A minibinder against the response regulator PhoP

The target, from the Syntrophus alkaline phosphatase synthesis transcriptional regulatory protein PhoP: MTQTGKLILVVDDDPNLRLLLAINLEKAGFKTLEASNGVKALQLLQDHKQDPVPDLIVTDAVMPLLDGYGLIREVRSEPAFSRIPLILLTGNDGGQPVENAIRPDSYQKKPFIFSDLLAKVENLLARV

The starting binder, 63 residues long: MTPEEAARREEFLKILYGFLAFALEKIKNTKSEGEKASFEWLYATAKPLVDELEAEKAEREAQ

Co-folded model of the target and the binder:
Amino acid sequence: MTQTGKLILVVDDDPNLRLLLAINLEKAGFKTLEASNGVKALQLLQDHKQDPVPDLIVTDAVMPLLDGYGLIREVRSEPAFSRIPLILLTGNDGGQPVENAIRPDSYQKKPFIFSDLLAKVENLLARV
Amino acid sequence: MTPEEAARREEFLKILYGFLAFALEKIKNTKSEGEKASFEWLYATAKPLVDELEAEKAEREAQ
């Protein structure tokens, strides 16, 4: 797969789900970074300003401090990160009307089967 | 598969065995139906991964 070795940032305040996502993604051939909220995710992005910048972000919608929508806004506002595709994990149908500045590239409704999320990851990474 | 990749997969199995035991304990002992359902989903997410990793290990050892 030409997509192996890509770096995925996983942002979720649930340490159990975050761990499972990271392991599943690593088994699929990706590298992962983990953050427990949007503030820490932004810190990781800024600390990696030279290399490596994540190729895709998976973020939970509801998190303390900076939530998933706030994280999307911050990522999209920074030229160094604005092109990074984002998947938003949500407990609703993901159908809430949102402005483009905070709209993810894809939604993943909870509960989900990991293969569904993986397909979305691979689809977004293949758009190059 | 490289020896490094195989060792990483063994590392995942060790972590996931502990996680499955943890999730089962929570399912058994948690009174909240909402919390119980959350751990049931986490278990259901982890279990197929463990099964897949075990099958891959068995195949590697048969080579």

The site centred on a target helix bearing Asn16 and the hydrophobic Leu17, Leu19, Leu20 and Ile23, with Asn24, Glu26 and Lys27 toward one end. At the other end lay target loops carrying Asp14, Lys110, Pro111 and Phe112. The binder presented two helices, making contact through positions between 8 and 19 on the first and between 41 and 56 on the second. All structures and binding outcomes here were predicted by computation, and none was measured. Each mutant was made by editing the best design so far, initially the starting binder, and was compared with it.

1. With histidine in place of Arg8 and alanine in place of Leu42, predicted affinity fell sharply. Arg8 had formed a salt bridge with target Glu26, and Leu42 had rested against target Asn16, Leu17 and Leu20. The mutant could not be placed reliably on the target. Alanine probably left a hydrophobic gap, though a weakened charge pair may also have mattered.

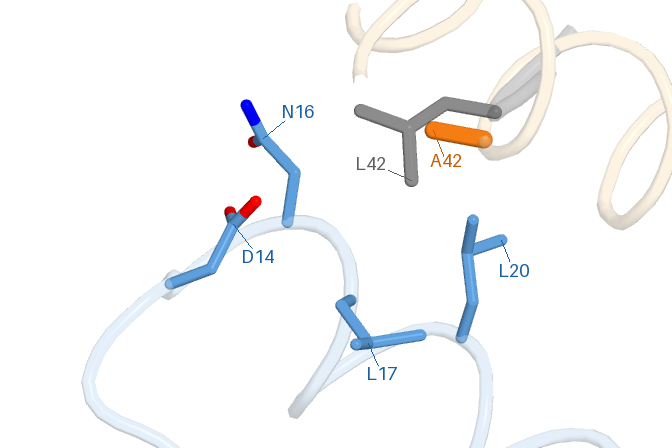
Alanine (new side chain, orange) in place of Leu42 (old, gray), with target Asp14, Asn16, Leu17 and Leu20 in blue. Throughout, dashed lines are the polar contacts of just the one model drawn; only those that persist from model to model count as bonds in the text.

2. Lysine in place of Arg8 and aspartate in place of Phe12 were together predicted to be advantageous. Lysine preserved the salt bridge to target Glu26. Phe12 had lain against target Ile23 and Glu26; aspartate still touched Ile23 but brought a negative charge near the glutamate, so the contacts did not explain the gain. Both edits were carried forward.

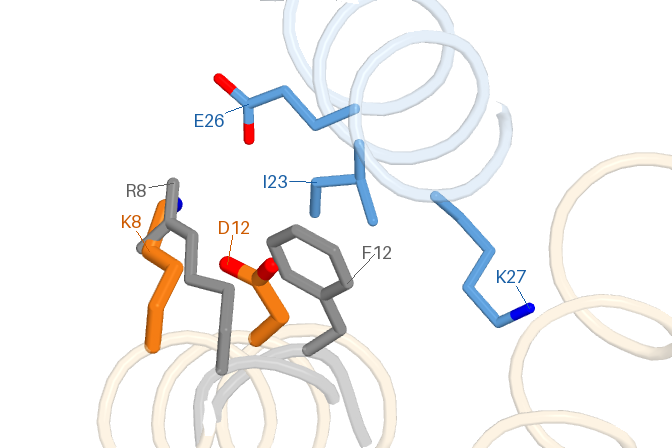
Aspartate in place of Phe12 and lysine in place of Arg8, with target Ile23, Glu26 and Lys27.

3. A mutant with phenylalanine in place of Leu42 and alanine in place of Leu49 showed a steep fall in predicted affinity. Leu42 had covered target Leu17 and Leu20, while Leu49, two turns along, had met target Ile23, Asn24 and Lys27. No dependable complex emerged, perhaps because of crowding at one position or a cavity at the other.

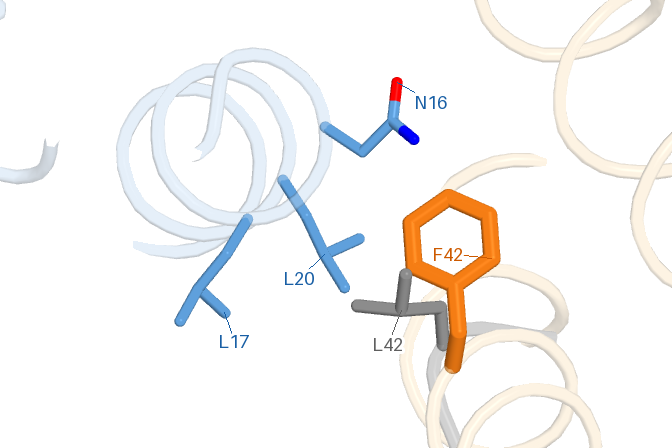
Phenylalanine in place of Leu42, beside target Asn16, Leu17 and Leu20.

4. Proline in place of Arg9, phenylalanine in place of Leu49, tyrosine in place of Leu53 and glutamine in place of Glu56 were predicted to be severely damaging. Arg9 had only grazed the target, but the other three had surrounded target Lys27, Glu56 forming a salt bridge. The binding mode became uncertain. Added bulk, lost charge and a proline within the first helix were all plausible causes.

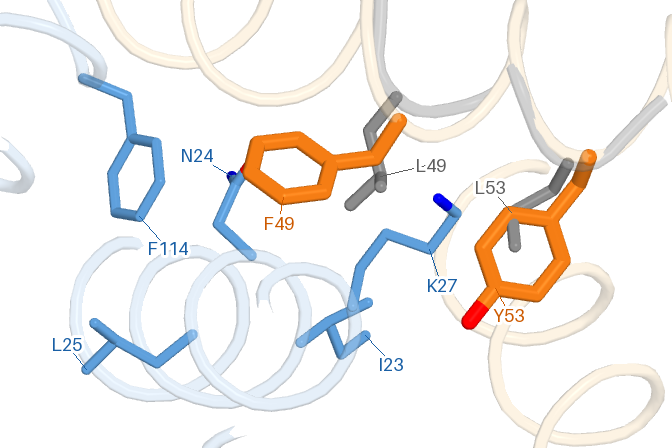
Phenylalanine in place of Leu49 and tyrosine in place of Leu53, overlaid on the earlier pose near target Ile23, Asn24 and Lys27.

5. With arginine in place of Lys8, leucine in place of Ile15, tyrosine in place of Phe19 and aspartate in place of Leu53, predicted affinity fell greatly. The old residues had met, respectively, target Glu26, Leu19, Asn16 with Leu20, and Lys27. No trustworthy arrangement replaced these contacts. Since arginine had served in the starting binder, the polar groups introduced at positions 19 and 53 seemed likelier culprits.

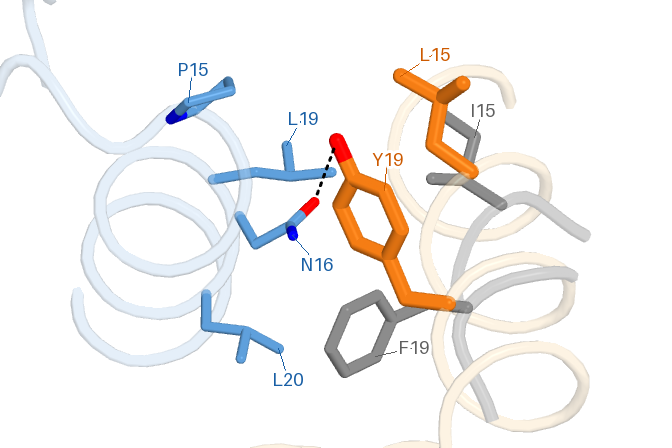
Tyrosine in place of Phe19 and leucine in place of Ile15, with target Pro15, Asn16, Leu19 and Leu20.

6. Asparagine in place of Leu16 and methionine in place of Trp41 were predicted to be highly damaging. Trp41 had lain against target Leu17, Lys110, Pro111 and Phe112, hydrogen bonding to the Phe112 backbone; methionine kept only Lys110 and Pro111. Position 16 exchanged hydrophobic contact with target Ile23 for a hydrogen bond to target Asn24. The binder shifted, rearranging its first-helix contacts and breaking the bridge from Lys8 to target Glu26. The new contacts apparently could not repay these losses.

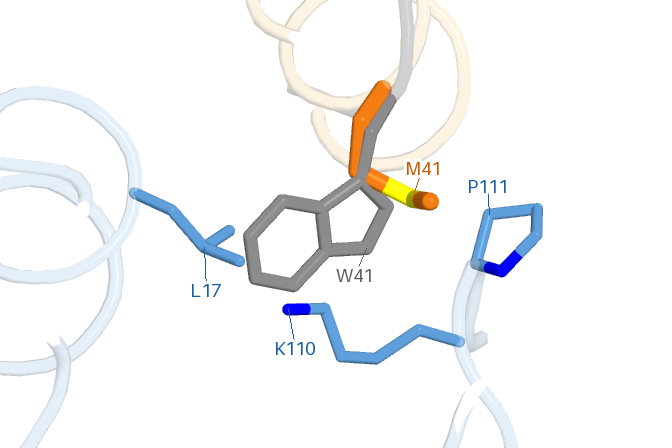
Methionine in place of Trp41 near target Leu17, Lys110 and Pro111, with the old binder overlaid on the new pose.

7. For tryptophan in place of Asp12, asparagine in place of Leu16, methionine in place of Leu42 and isoleucine in place of Leu53, the fall in predicted affinity was large. Asp12 and Leu16 had touched target Ile23, Leu42 target Leu17 and Leu20, and Leu53 target Lys27. Without a credible model of the complex, the loss could not be traced to any one contact.

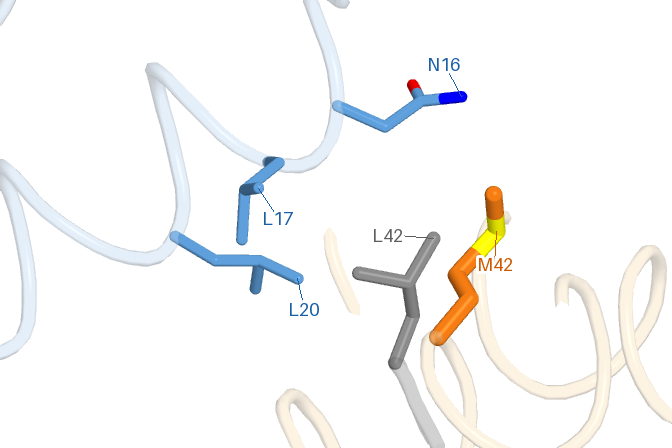
Methionine in place of Leu42, beside target Asn16, Leu17 and Leu20.

8. Serine in place of Asp12 and glycine in place of Leu42 sent predicted affinity far down, leaving the binder's position unresolved. Serine shortened a side chain next to target Ile23. Glycine was probably costlier, since it removed the side chain covering target Leu17 and Leu20, and glycine generally destabilizes helices.

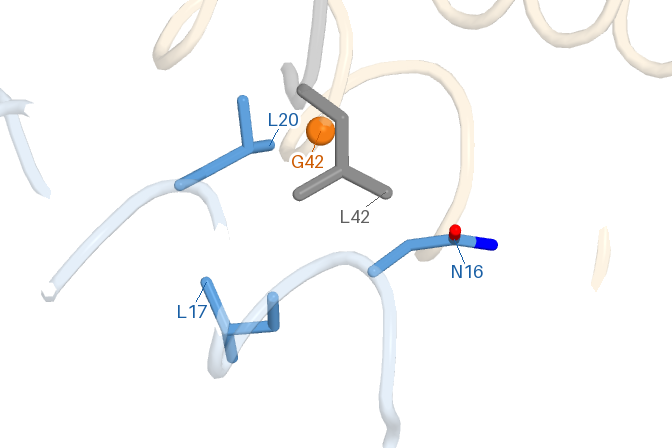
Glycine in place of Leu42, with target Asn16, Leu17 and Leu20.

9. With tryptophan in place of Ile15 and phenylalanine in place of Trp41, predicted affinity rose. Ile15 had touched only target Leu19, whereas tryptophan also reached Leu20 and Ile23. Phe41 lost the backbone hydrogen bond but still lay against target Leu17, Lys110, Pro111 and Phe112. Broader hydrophobic cover at position 15 may have supplied the gain. This mutant became the best design so far.

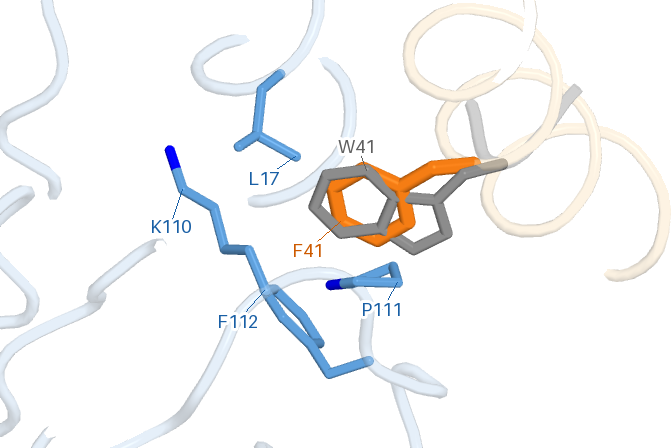
Phenylalanine in place of Trp41, with target Leu17, Lys110, Pro111 and Phe112.

10. Arginine in place of Gly18 and tryptophan in place of Phe41 were predicted to be tolerated, with little net change. Position 18 made no lasting target contact in either form. Tryptophan restored the hydrogen bond to the backbone of target Phe112, and Trp15 gained contact with target Asn16. Unless arginine masked a benefit, the ring's packing seemed to matter more than its hydrogen bond. Neither edit was kept.

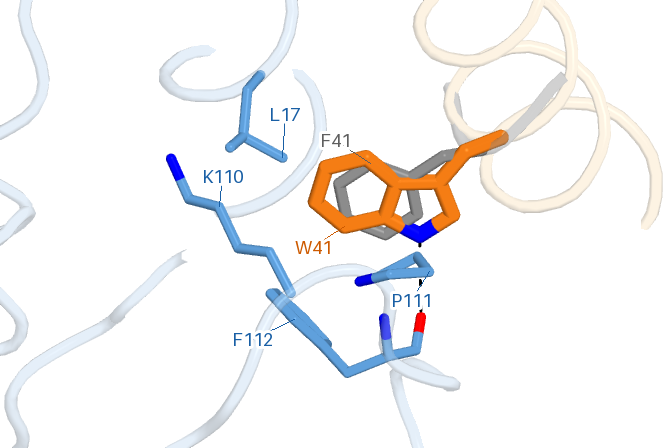
Tryptophan in place of Phe41, with target Leu17, Lys110, Pro111 and Phe112.

11. Methionine in place of Trp15 and glutamine in place of Phe19 lowered predicted affinity sharply. Methionine held target Leu19 but gave up Leu20 and Ile23, while glutamine held target Asn16 but gave up Leu20. The binder's Leu42 also parted from target Leu17. Every lost partner was hydrophobic, suggesting that uncovering this patch was costly.

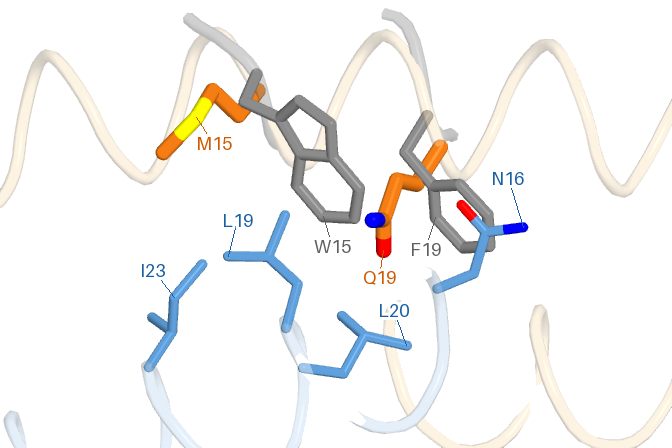
Methionine in place of Trp15 and glutamine in place of Phe19, with target Asn16, Leu19, Leu20 and Ile23.

12. The pairing of glycine in place of Arg9 with glutamine in place of Phe19 was predicted to be very damaging and yielded no reliable complex. Arg9 had merely brushed target Lys27, whereas Phe19 had covered target Asn16 and Leu20. A second loss involving glutamine pointed to a need for the nonpolar ring, although glycine might also have loosened the helix.

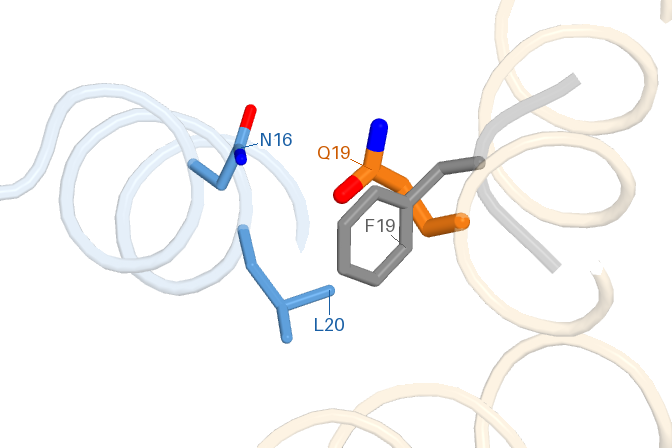
Glutamine in place of Phe19, beside target Asn16 and Leu20.

13. Isoleucine in place of Trp15, histidine in place of Ser38, tryptophan in place of Phe41 and threonine in place of Pro48 together raised predicted affinity. Ser38 had lacked a stable partner, but histidine hydrogen bonded to target Asp14. Trp41 regained its bond to the target Phe112 backbone, while Ile15 drew back to target Leu19 alone. Position 48 stayed off the interface, where removing proline may have steadied the second helix. No edit could be credited separately, and all four were carried forward.

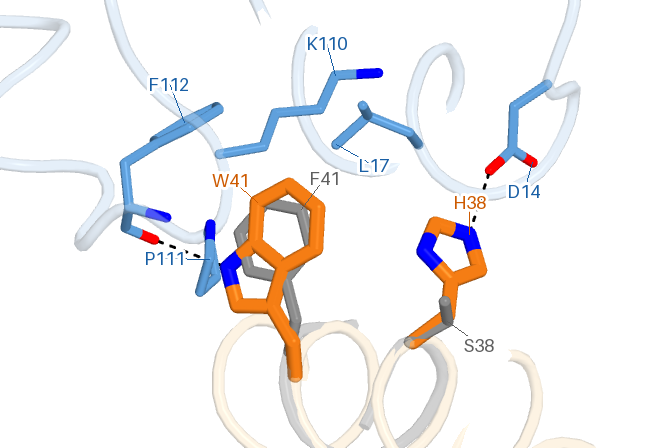
Tryptophan in place of Phe41 and histidine in place of Ser38, with target Asp14, Leu17 and Lys110 to Phe112.

14. With arginine in place of Glu40 and tryptophan in place of Tyr43, predicted affinity was essentially unchanged. Neither second-helix position engaged the target consistently before or after, which probably explained why a charge reversal and a larger ring were tolerated. The edits were not retained.

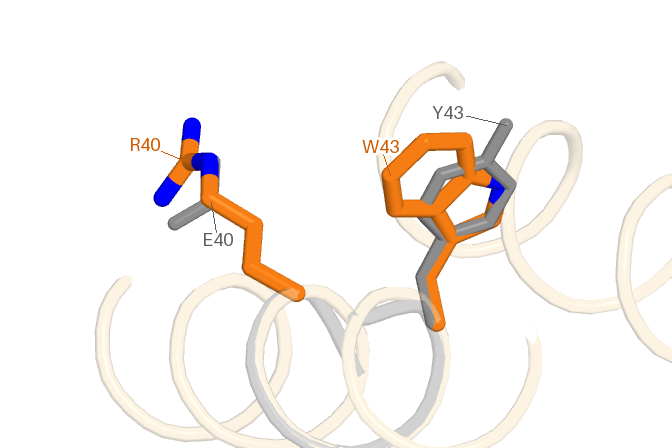
Arginine in place of Glu40 and tryptophan in place of Tyr43, with no target residue near enough to draw.

15. Isoleucine in place of Asp12, isoleucine in place of Trp41, tryptophan in place of Leu42 and tyrosine in place of Ala46 were predicted to be severely damaging. Asp12 had touched target Ile23, Trp41 had held the target's Phe112 loop, and Leu42 and Ala46 had both met target Leu20. The mutant found no convincing fit, possibly because it lost the ring at the loop while crowding two large rings around Leu20.

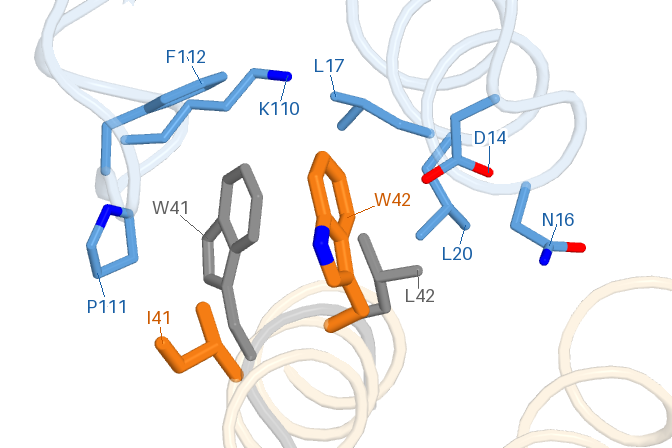
Tryptophan in place of Leu42 and isoleucine in place of Trp41, overlaid on the earlier pose near target Leu17, Leu20 and Lys110 to Phe112.

16. With tryptophan in place of Phe39 and methionine in place of Ala46, predicted affinity fell steeply. Position 39 only skimmed target Asn16 either way. Methionine reached target Asn16 as well as Leu20, but Phe19 and Leu42 both lost target Leu20, and His38 lost its bond to target Asp14. New first-helix contacts with target Pro15 and Leu19 did not compensate. The longer side chain at 46 may have wedged its neighbours away.

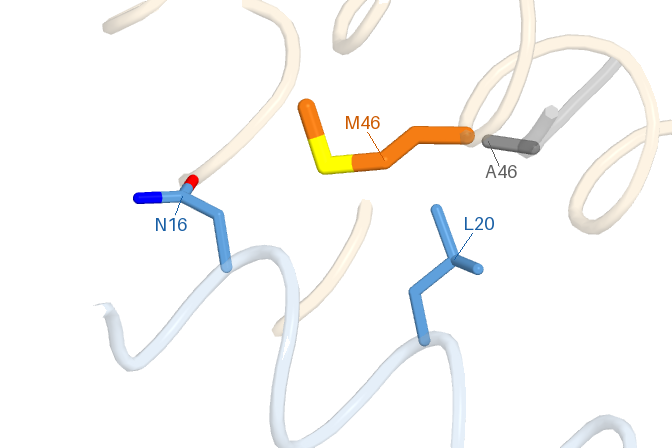
Methionine in place of Ala46, beside target Asn16 and Leu20.

17. Tyrosine in place of Trp41, valine in place of Leu49, tyrosine in place of Glu52 and asparagine in place of Leu53 brought a large fall in predicted affinity and an ill-defined complex. Leu49 and Leu53 had flanked target Lys27, and Glu52 had paired with its charge. Because the target's Phe112 loop had accepted phenylalanine at 41, disruption around Lys27 seemed the likelier cause, though the hydroxyl of Tyr41 could not be excluded.

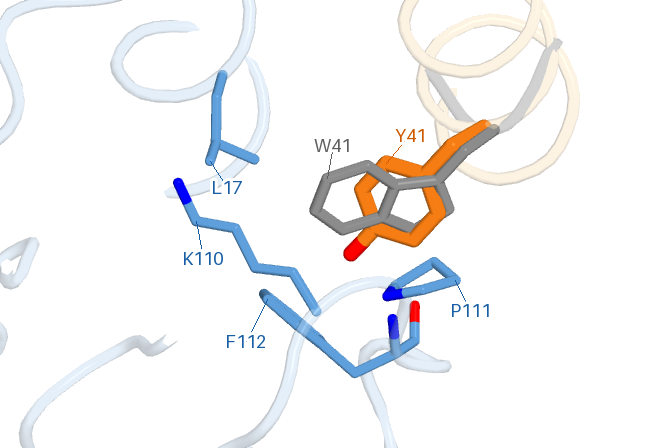
Tyrosine in place of Trp41, overlaid on the earlier pose with target Leu17, Lys110, Pro111 and Phe112.

18. Glutamine in place of Lys8, phenylalanine in place of Leu49, isoleucine in place of Leu53 and glutamine in place of Glu56 were predicted to be strongly damaging. Neutral glutamines could not sustain the salt bridges to target Glu26 and Lys27, and the other edits reshaped the surface facing target Ile23, Asn24 and Lys27. The modelled complex was too uncertain to separate charge from shape.

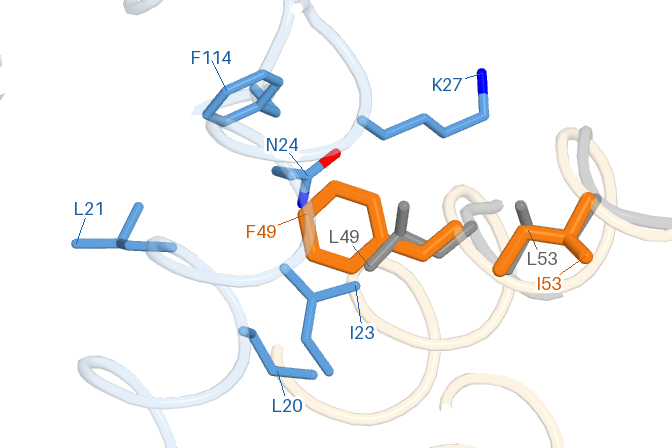
Phenylalanine in place of Leu49 and isoleucine in place of Leu53, overlaid on the earlier pose near target Ile23, Asn24 and Lys27.

19. In a mutant with valine in place of Leu16, methionine in place of His38, alanine in place of Leu42 and phenylalanine in place of Glu56, predicted affinity fell heavily. The edits shortened side chains that had covered target Ile23, Leu17 and Leu20, and removed polar partners of target Asp14 and Lys27. No clear binding mode remained, and the losses may have compounded one another.

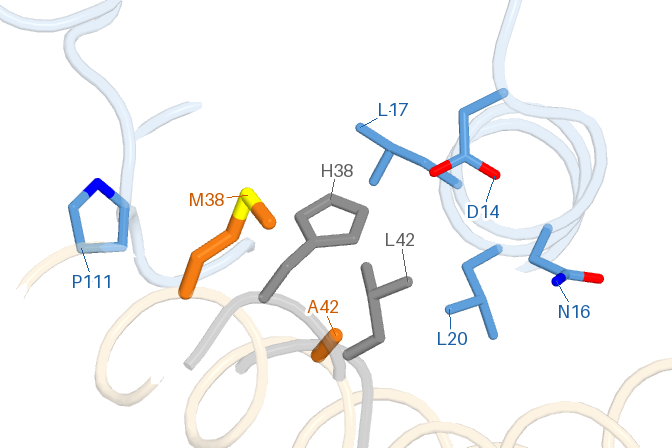
Alanine in place of Leu42 and methionine in place of His38, with target Asp14, Asn16, Leu17, Leu20 and Pro111.

The best design overall was mutant 13: MTPEEAAKREEDLKILYGFLAFALEKIKNTKSEGEKAHFEWLYATAKTLVDELEAEKAEREAQ

It differed from the start by lysine in place of Arg8, aspartate in place of Phe12, histidine in place of Ser38 and threonine in place of Pro48. Its predicted affinity was far higher than that of the starting binder, and its interface was modelled with confidence.

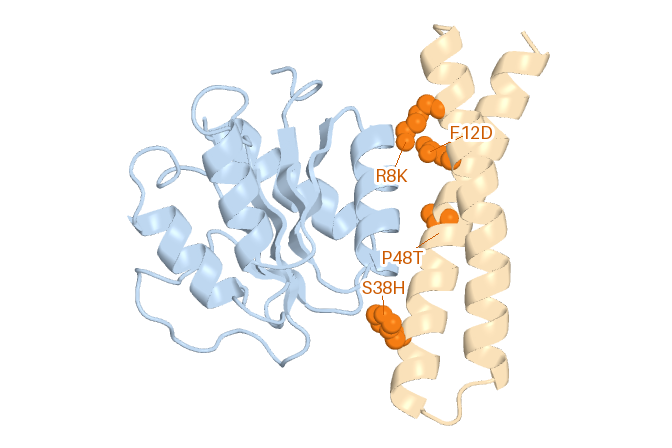
The final complex, with the target pale blue, the binder pale orange and the side chains that differ from the start as orange spheres.

The predictions favored a close hydrophobic fit over target Leu17, Leu19, Leu20 and Ile23, although edits always came in groups and each position's role was therefore inferred. On the binder, this meant leucines at 16, 42 and 49, phenylalanine at 19, isoleucine or tryptophan at 15, and compact Thr45 and Ala46 against target Leu20. The target's Phe112 loop was suited by tryptophan or phenylalanine at 41. At the rim, the favored design offered histidine at 38 to target Asp14, a positive charge at 8 to target Glu26, and Leu53 with glutamates at 52 and 56 to target Lys27. The changes to avoid, on these predictions, were replacing Leu42 or Leu49, putting polar residues at 16 or 19, losing the ring at 41, adding bulk at 46 and stripping away the partners of target Lys27.